# Mutating a minibinder against cold shock-like protein CspD

Our target is cold shock-like protein CspD: MLSGKVKWFNNAKGYGFIVADGRDEDLFAHYSAIQMDGYKTLKAGQPVSFDILQGPKGLHAVNIRAATATTPSATTPTTQPERSPAEA

We start from this minibinder: PSILEIMKRLLRRVLRIFREYEDEKEARRVARKLMRKMLRYAKKAAKRSYKERNDIMGELVEILYKEAPPKAWKDIVKSMRSMLKIMGLYAPSQ

Predicted structure:
Amino acid sequence: MLSGKVKWFNNAKGYGFIVADGRDEDLFAHYSAIQMDGYKTLKAGQPVSFDILQGPKGLHAVNIRAATATTPSATTPTTQPERSPAEA
Amino acid sequence: PSILEIMKRLLRRVLRIFREYEDEKEARRVARKLMRKMLRYAKKAAKRSYKERNDIMGELVEILYKEAPPKAWKDIVKSMRSMLKIMGLYAPSQ
Repeated sequence: MLSGKVKWFNNAKGYGFIVADGRDEDLFAHYSAIQMDGYKTLKAGQPVSFDILQGPKGLHAVNIRAATATTPSATTPTTQPERSPAEA
Repeated sequence: PSILEIMKRLLRRVLRIFREYEDEKEARRVARKLMRKMLRYAKKAAKRSYKERNDIMGELVEILYKEAPPKAWKDIVKSMRSMLKIMGLYAPSQ
């Protein structure tokens, strides 16, 4: 599983590009490869998670979904900046 | 014929070349002039309304996504991105 951000997405036509963290190459994204509940819309700058699959079209992004910006699991349970009211 | 019809014909010819030629380099060589022609028509389309330009690219994307063989994918995606930039449809914010 990789993470990245939406570089640009045309919600009306259902396609765009994402860029994976650690890479500079734009990956084509079609809405049919997006696995989001409800409406398949993406915004520029939106963090996403996705898989890279070796498929008939070579290496491409699949299972594209919105990344949860609040749960980088590598973070300790005591992520101090968020210690304001809740322990989060 | 419309810019849309011409660009769809060109795209389908490019995809056919990549499907029929087993060698990727040979397919790319044969298709190269057609792919450049698609870019020239993207320049013509850049003078059209946003709606028309967006419709053109939407139709081409559907053909590409459904029909592009693996060996064509990288070249055609690059060309599609170039066409989007030429048409003023691909302007990623910094």

Every structure and every effect on binding described here is a computational prediction, not a measurement.

Candidate 1. We begin with G58→W and P70→L. The binder's G58, in helix 3, only grazes target K13 and Y15, while P70, in helix 4, rests against target P56 and K57. The pair, placed in the starting design, is predicted to be unfavorable to binding. No reliable bound arrangement emerges. Perhaps tryptophan is too bulky for glycine's place, but we cannot separate the two mutations. The starting design remains our template, the best so far.

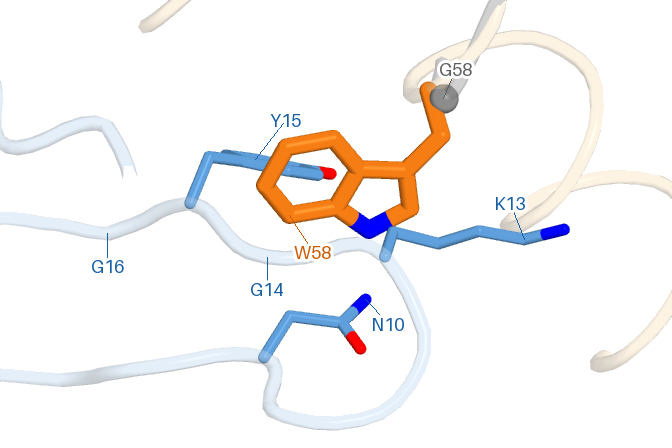
G58→W, laid onto the earlier pose, with the old residue gray, the new one orange, and target N10, K13, G14, Y15 and G16 blue. In every panel, a dashed line is a polar contact in that particular model; some don't hold up in repeat predictions, and the text doesn't count them.

Candidate 2. Next come Y65→Q and W73→Q. Y65, in helix 3, touches target F28 and H30 and hydrogen-bonds to S32 and, through its backbone, K57. W73, in helix 4, lies against target F28 and K57. This variant's modelled grip is far looser than before. It has no dependable pose, plausibly because glutamines cannot replace the broad aromatic surfaces covering F28.

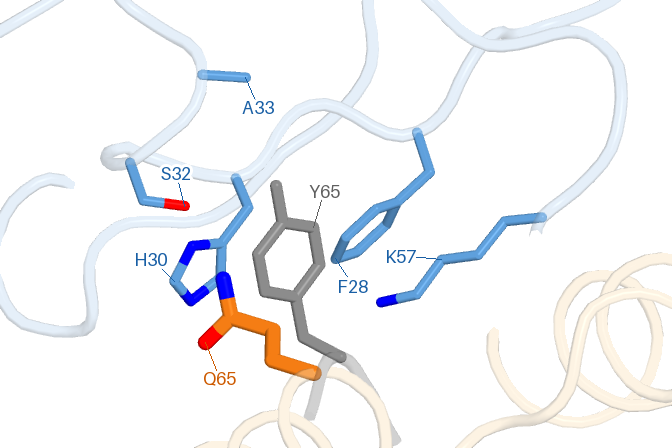
Y65→Q, laid onto the earlier pose, with target F28, H30, S32, A33 and K57.

Candidate 3. Now take L84→G and L89→Y. L84, in helix 4, meets target W8, Y15 and F17, and the backbone of loop residue L89 hydrogen-bonds to W8. If both mutations are introduced, binding is expected to weaken. The variant cannot be placed with confidence. Glycine would uncover the aromatic rings and might loosen the helix, though the tyrosine could also contribute.

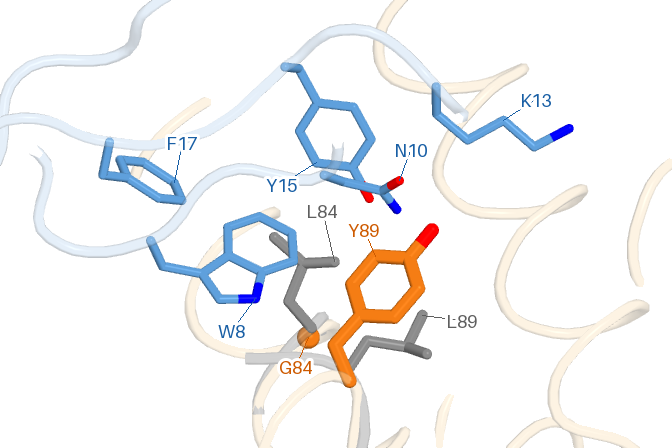
L84→G and L89→Y, laid onto the earlier pose, with target W8, N10, K13, Y15 and F17.

Candidate 4. A91→S changes a loop residue that just brushes target W8. The variant's predicted affinity, compared with the template's, is about the same. Serine brushes W8 just as lightly, so its hydroxyl apparently adds little. We keep alanine.

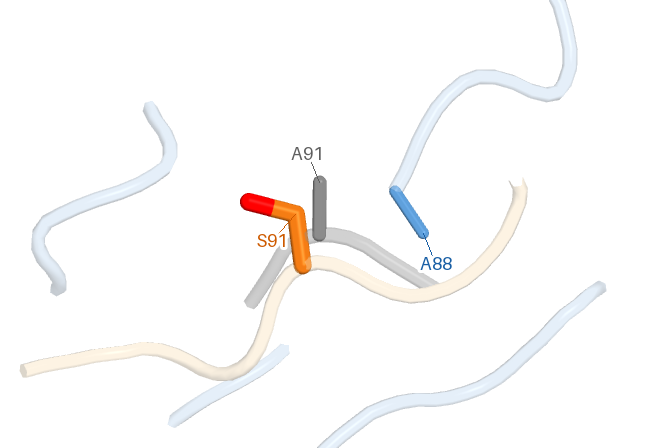
A91→S, with the old binder laid onto the new pose, beside target A88.

Candidate 5. P70→E and V77→L both fall in helix 4, where P70 touches target P56 and K57, and V77 touches target F17 and F28. In the prediction, this pair seems favorable to binding. E70 keeps P56, and L77 keeps F17. Elsewhere, binder M57 and V61 reach target W8, and the backbone of binder N54 bonds to target N10, while links from binder N54 and D55 to target K13, and from binder E62 to target H30, disappear. Better coverage of W8 may outweigh those losses, though neither mutation can take the credit alone. This becomes the template.

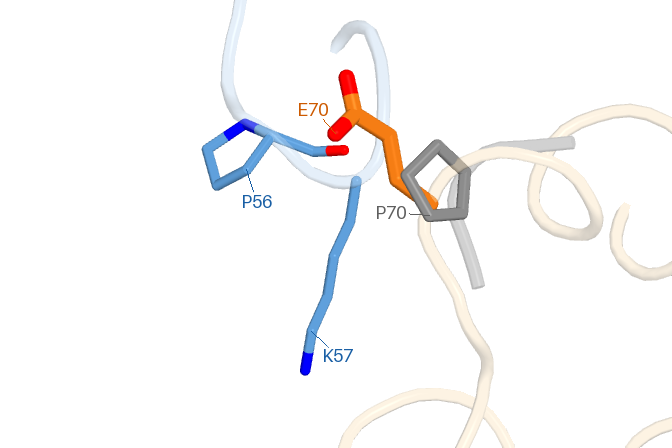
P70→E, with the old binder laid onto the new pose, beside target P56 and K57.

Candidate 6. V14→A trims a helix 1 residue with no lasting contact with the target. The variant's computed grip is looser than before. Alanine makes no lasting contact either, but the pose shifts: the newly gained W8 and N10 contacts go, and the earlier K13 and H30 contacts return. The effect is presumably indirect, and the template keeps valine.

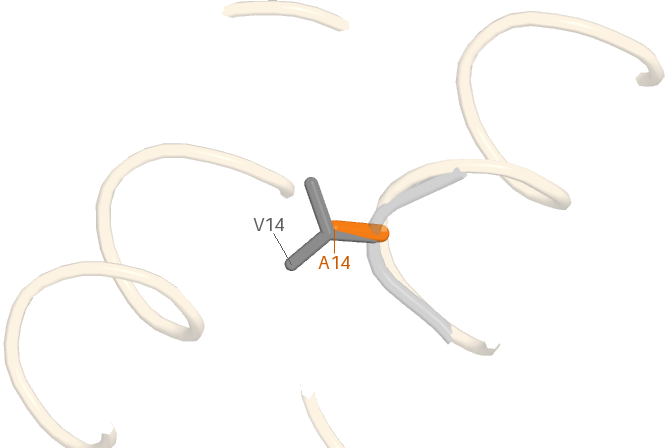
V14→A, with the old binder laid onto the new pose and no target residue near enough to draw.

Candidate 7. L84→A shortens the leucine that now lies against target W8 and F17. If it is introduced, binding is predicted to weaken. Alanine loses steady contact with both rings, and binder E62 stops packing against target K13, although binder L89 and Y90 settle against W8. We can infer that position 84 needs enough hydrophobic bulk to reach the aromatic surface.

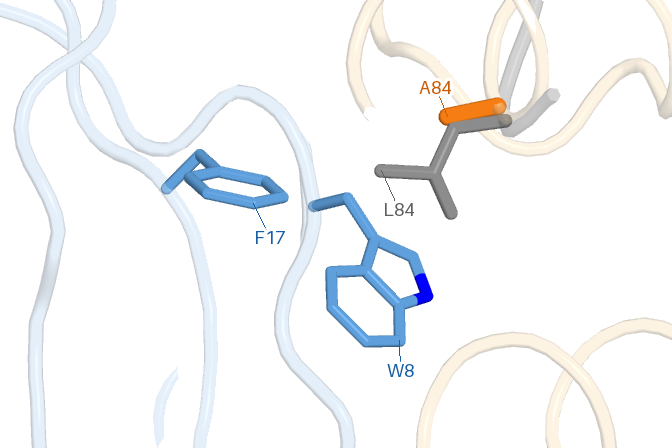
L84→A with target W8 and F17.

Candidate 8. Consider Y65→M with Y90→E. In this template, Y65 touches target Y15 and F28, with its backbone bonded to K57. Loop residue Y90 lies against target K7 and D26, hydrogen-bonding to the latter. The variant's predicted affinity is lower than the template's. Methionine preserves the contacts at 65, but E90 retains only K7, and the backbones of binder A91 and P92 lose their bonds to that lysine. Repulsion between glutamate and D26 is a likely contributor, though the methionine may matter too.

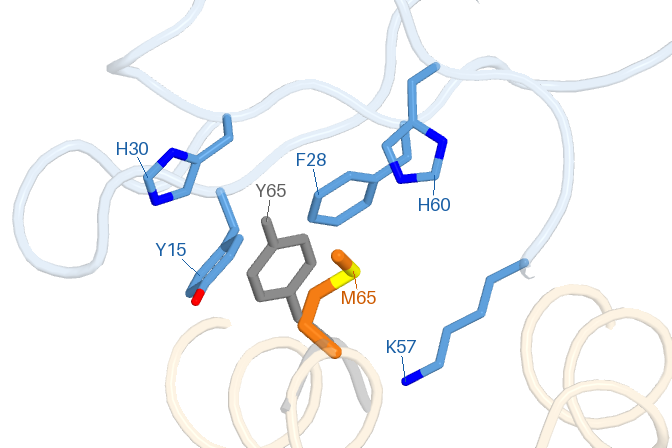
Y65→M with target Y15, F28, H30, K57 and H60.

Candidate 9. M80→I and L84→F sit a turn apart in helix 4. Both original residues touch target F17, and L84 also touches W8. Placed in the template, the pair is computed to be unfavorable to binding. The replacements keep those partners, and binder N54 gains contacts with target W8, F9 and N10. However, binder Y65 leaves target Y15, and binder P92 loses its bond to target K7. Perhaps the differently shaped side chains seat the binder less evenly.

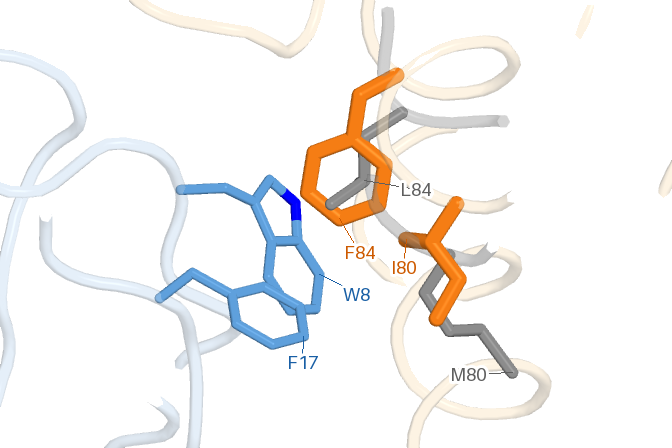
L84→F and M80→I with target W8 and F17.

Candidate 10. Y90→F removes only the hydroxyl from the tyrosine that touches target K7 and hydrogen-bonds to D26. The variant's predicted grip is much looser than before, and no trustworthy pose remains. Since the ring survives, the likely cause is the missing hydrogen bond to D26, which the glutamate variant also lacks.

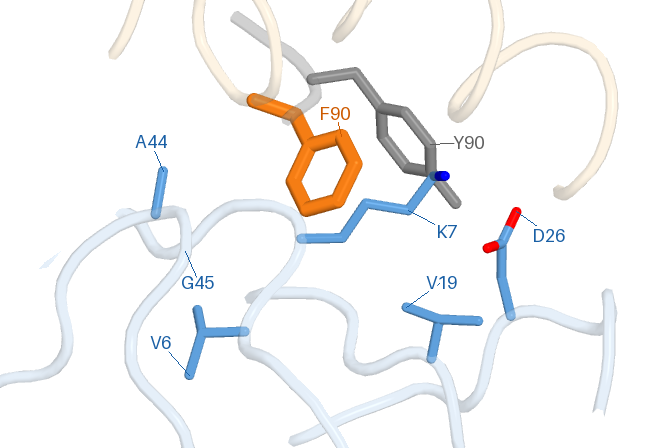
Y90→F with target V6, K7, V19, D26, A44 and G45.

Candidate 11. E62→L and R81→K alter two salt-bridging residues. E62, in helix 3, pairs with target K13 and touches Y15, while R81, in helix 4, pairs with target D26. If both mutations go in, binding is expected to weaken sharply. L62 still touches Y15 and K81 still touches D26, but both bridges vanish. Leucine has no charge, and lysine may lack the reach and geometry of arginine. Either loss could dominate.

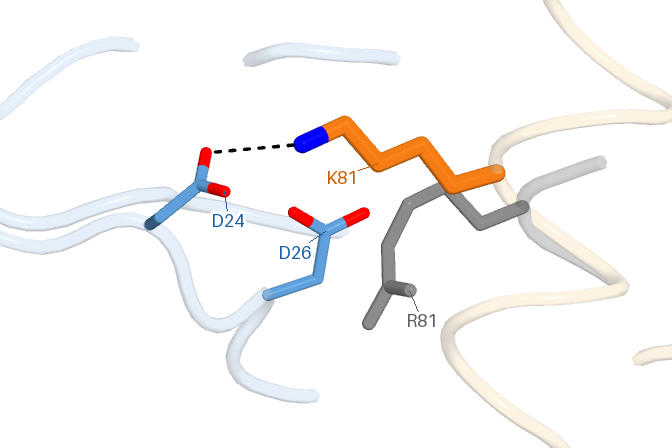
R81→K with target D24 and D26.

Candidate 12. N54→K replaces a helix 3 asparagine that hydrogen-bonds to target W8 and, through its backbone, N10. The variant's computed affinity is far lower than the template's. Its position on the target is uncertain, but a long, positive side chain probably cannot reproduce the compact amide's hydrogen bonding.

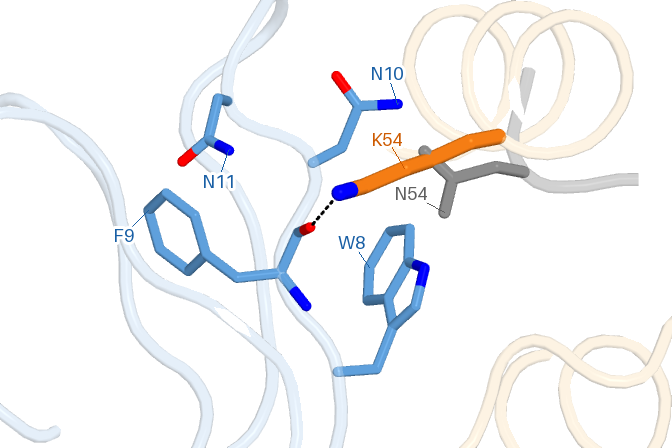
N54→K with target W8, F9, N10 and N11.

Candidate 13. Here we have L64→F and E70→P. L64, in helix 3, has no persistent target contact, and E70 touches target P56. In the model, the pair seems favorable to binding. F64 reaches target F28, while the restored proline only skims P56 and K57. Binder W73 gains target H60 but loses its bond to the K57 backbone, and binder L77 gains target D26. The new aromatic contact is an appealing explanation, although it is not tested alone. Both mutations enter the template.

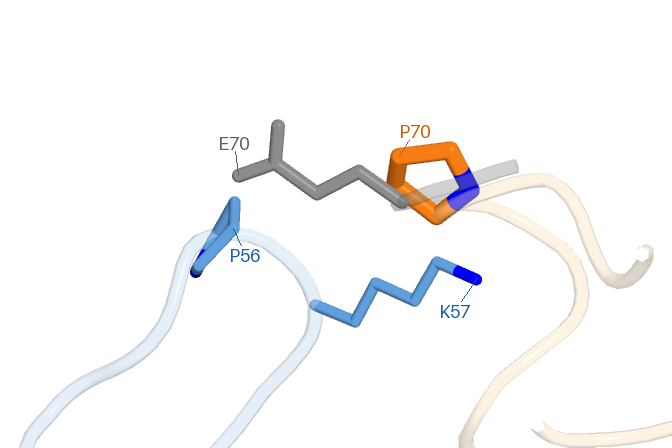
E70→P with target P56 and K57.

Candidate 14. L77→V restores the starting residue where leucine now touches target F17 and D26. The variant's modelled grip is tighter than before. Valine has the same partners, so the contacts do not explain the gain; the smaller side chain may simply fit this template better. We carry it forward.

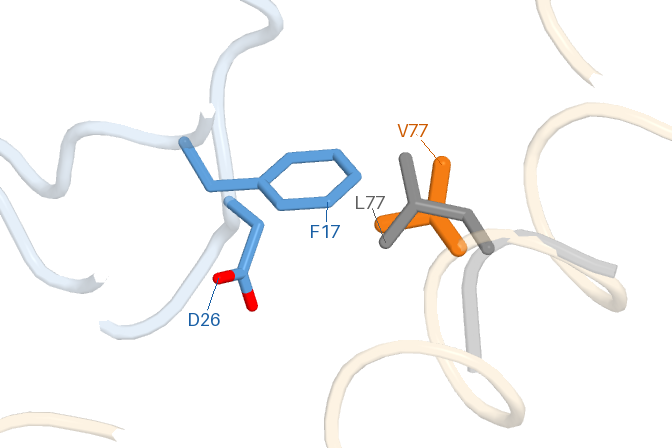
L77→V with target F17 and D26.

Candidate 15. Now V14→A, in helix 1, comes with R48→M, in a loop. Neither original residue holds a contact with the target. If both are introduced, binding is predicted to improve. The replacements also stay off the interface, while binder R81 gains packing against target D24. That hardly explains the result. V14→A alone is unfavorable in an earlier template, so either the methionine or the changed background may make the difference. Both mutations are kept.

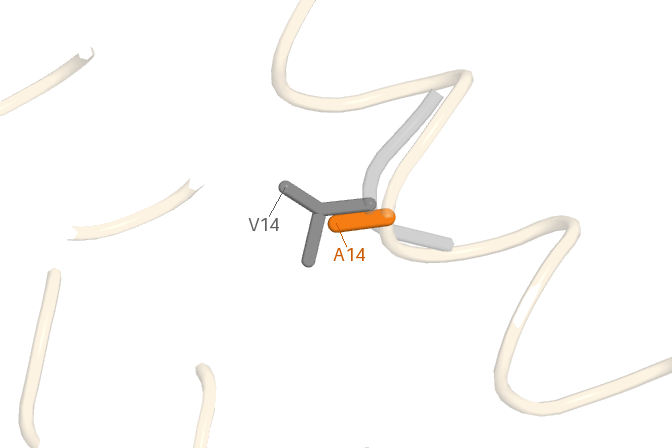
V14→A, with no target residue near enough to draw.

Candidate 16. Take N54→F with R81→A. N54 hydrogen-bonds to target W8 and N10, while R81 forms salt bridges with target D24 and D26 and bonds to the D24 backbone. The variant's predicted affinity is far below the template's. F54 still touches W8 and N10, and A81 touches D26, but those polar bonds are gone. Binder V61, E62 and F64 lose packing against target W8, K13 and F28, respectively, while binder W73 and V77 gain target L59 and L27. Mere contact apparently cannot replace the polar bonds, though we cannot apportion the loss. The template stands.

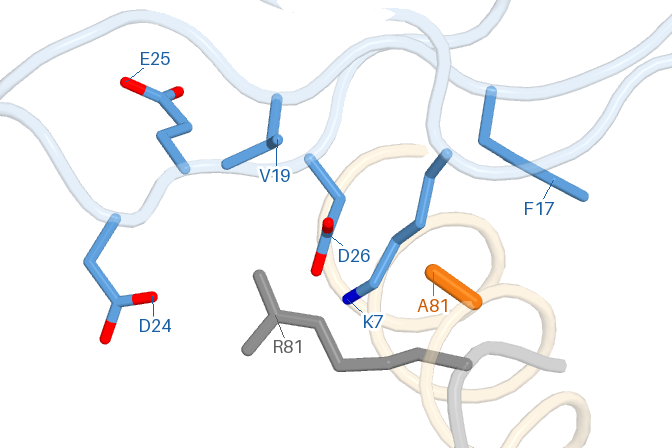
R81→A with target K7, F17, V19, D24, E25 and D26.

The best design overall is candidate 15, predicted to bind far better than the start. With positions 70 and 77 back to their original residues, it differs only by V14→A, R48→M and L64→F.

Here is its sequence: PSILEIMKRLLRRALRIFREYEDEKEARRVARKLMRKMLRYAKKAAKMSYKERNDIMGELVEIFYKEAPPKAWKDIVKSMRSMLKIMGLYAPSQ

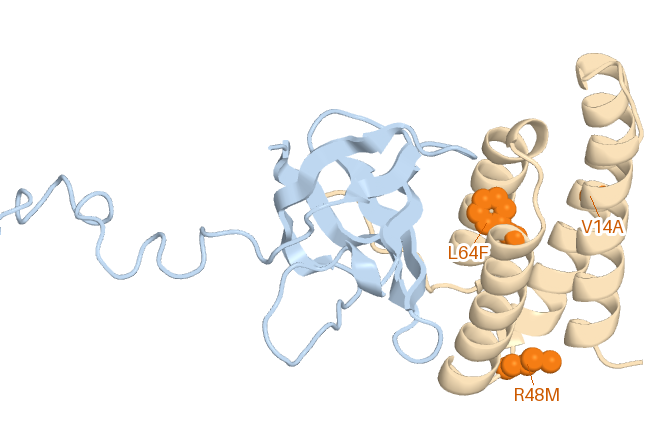
The final complex, with the target pale blue, the binder pale orange, and side chains that differ from the start as orange spheres.

So what does CspD want from a binder? The predictions favor a hydrophobic face on helices 3 and 4 that covers the target's aromatic W8, Y15, F17 and F28. Binder M57, V61, V77, M80 and L84 supply nonaromatic packing around W8 and F17, while F64, Y65 and W73 gather their rings around F28. Size appears to matter, with leucine preferred to alanine at 84 and, in the later template, valine to leucine at 77.

Around that face, the predictions favor specific polar partners: an asparagine at 54 for target W8 and N10, an acid at 62 for target K13, an arginine at 81 for target D24 and D26, and a tyrosine hydroxyl at 90 for D26. They argue most directly against lysine at 54, phenylalanine at 90 and alanine at 84. Paired mutations also warn against giving up the salt bridges or replacing the rings at 65 and 73 with glutamine. Away from the interface, as at 14 and 48, they offer no simple rule, so such mutations are best judged in the design that will carry them.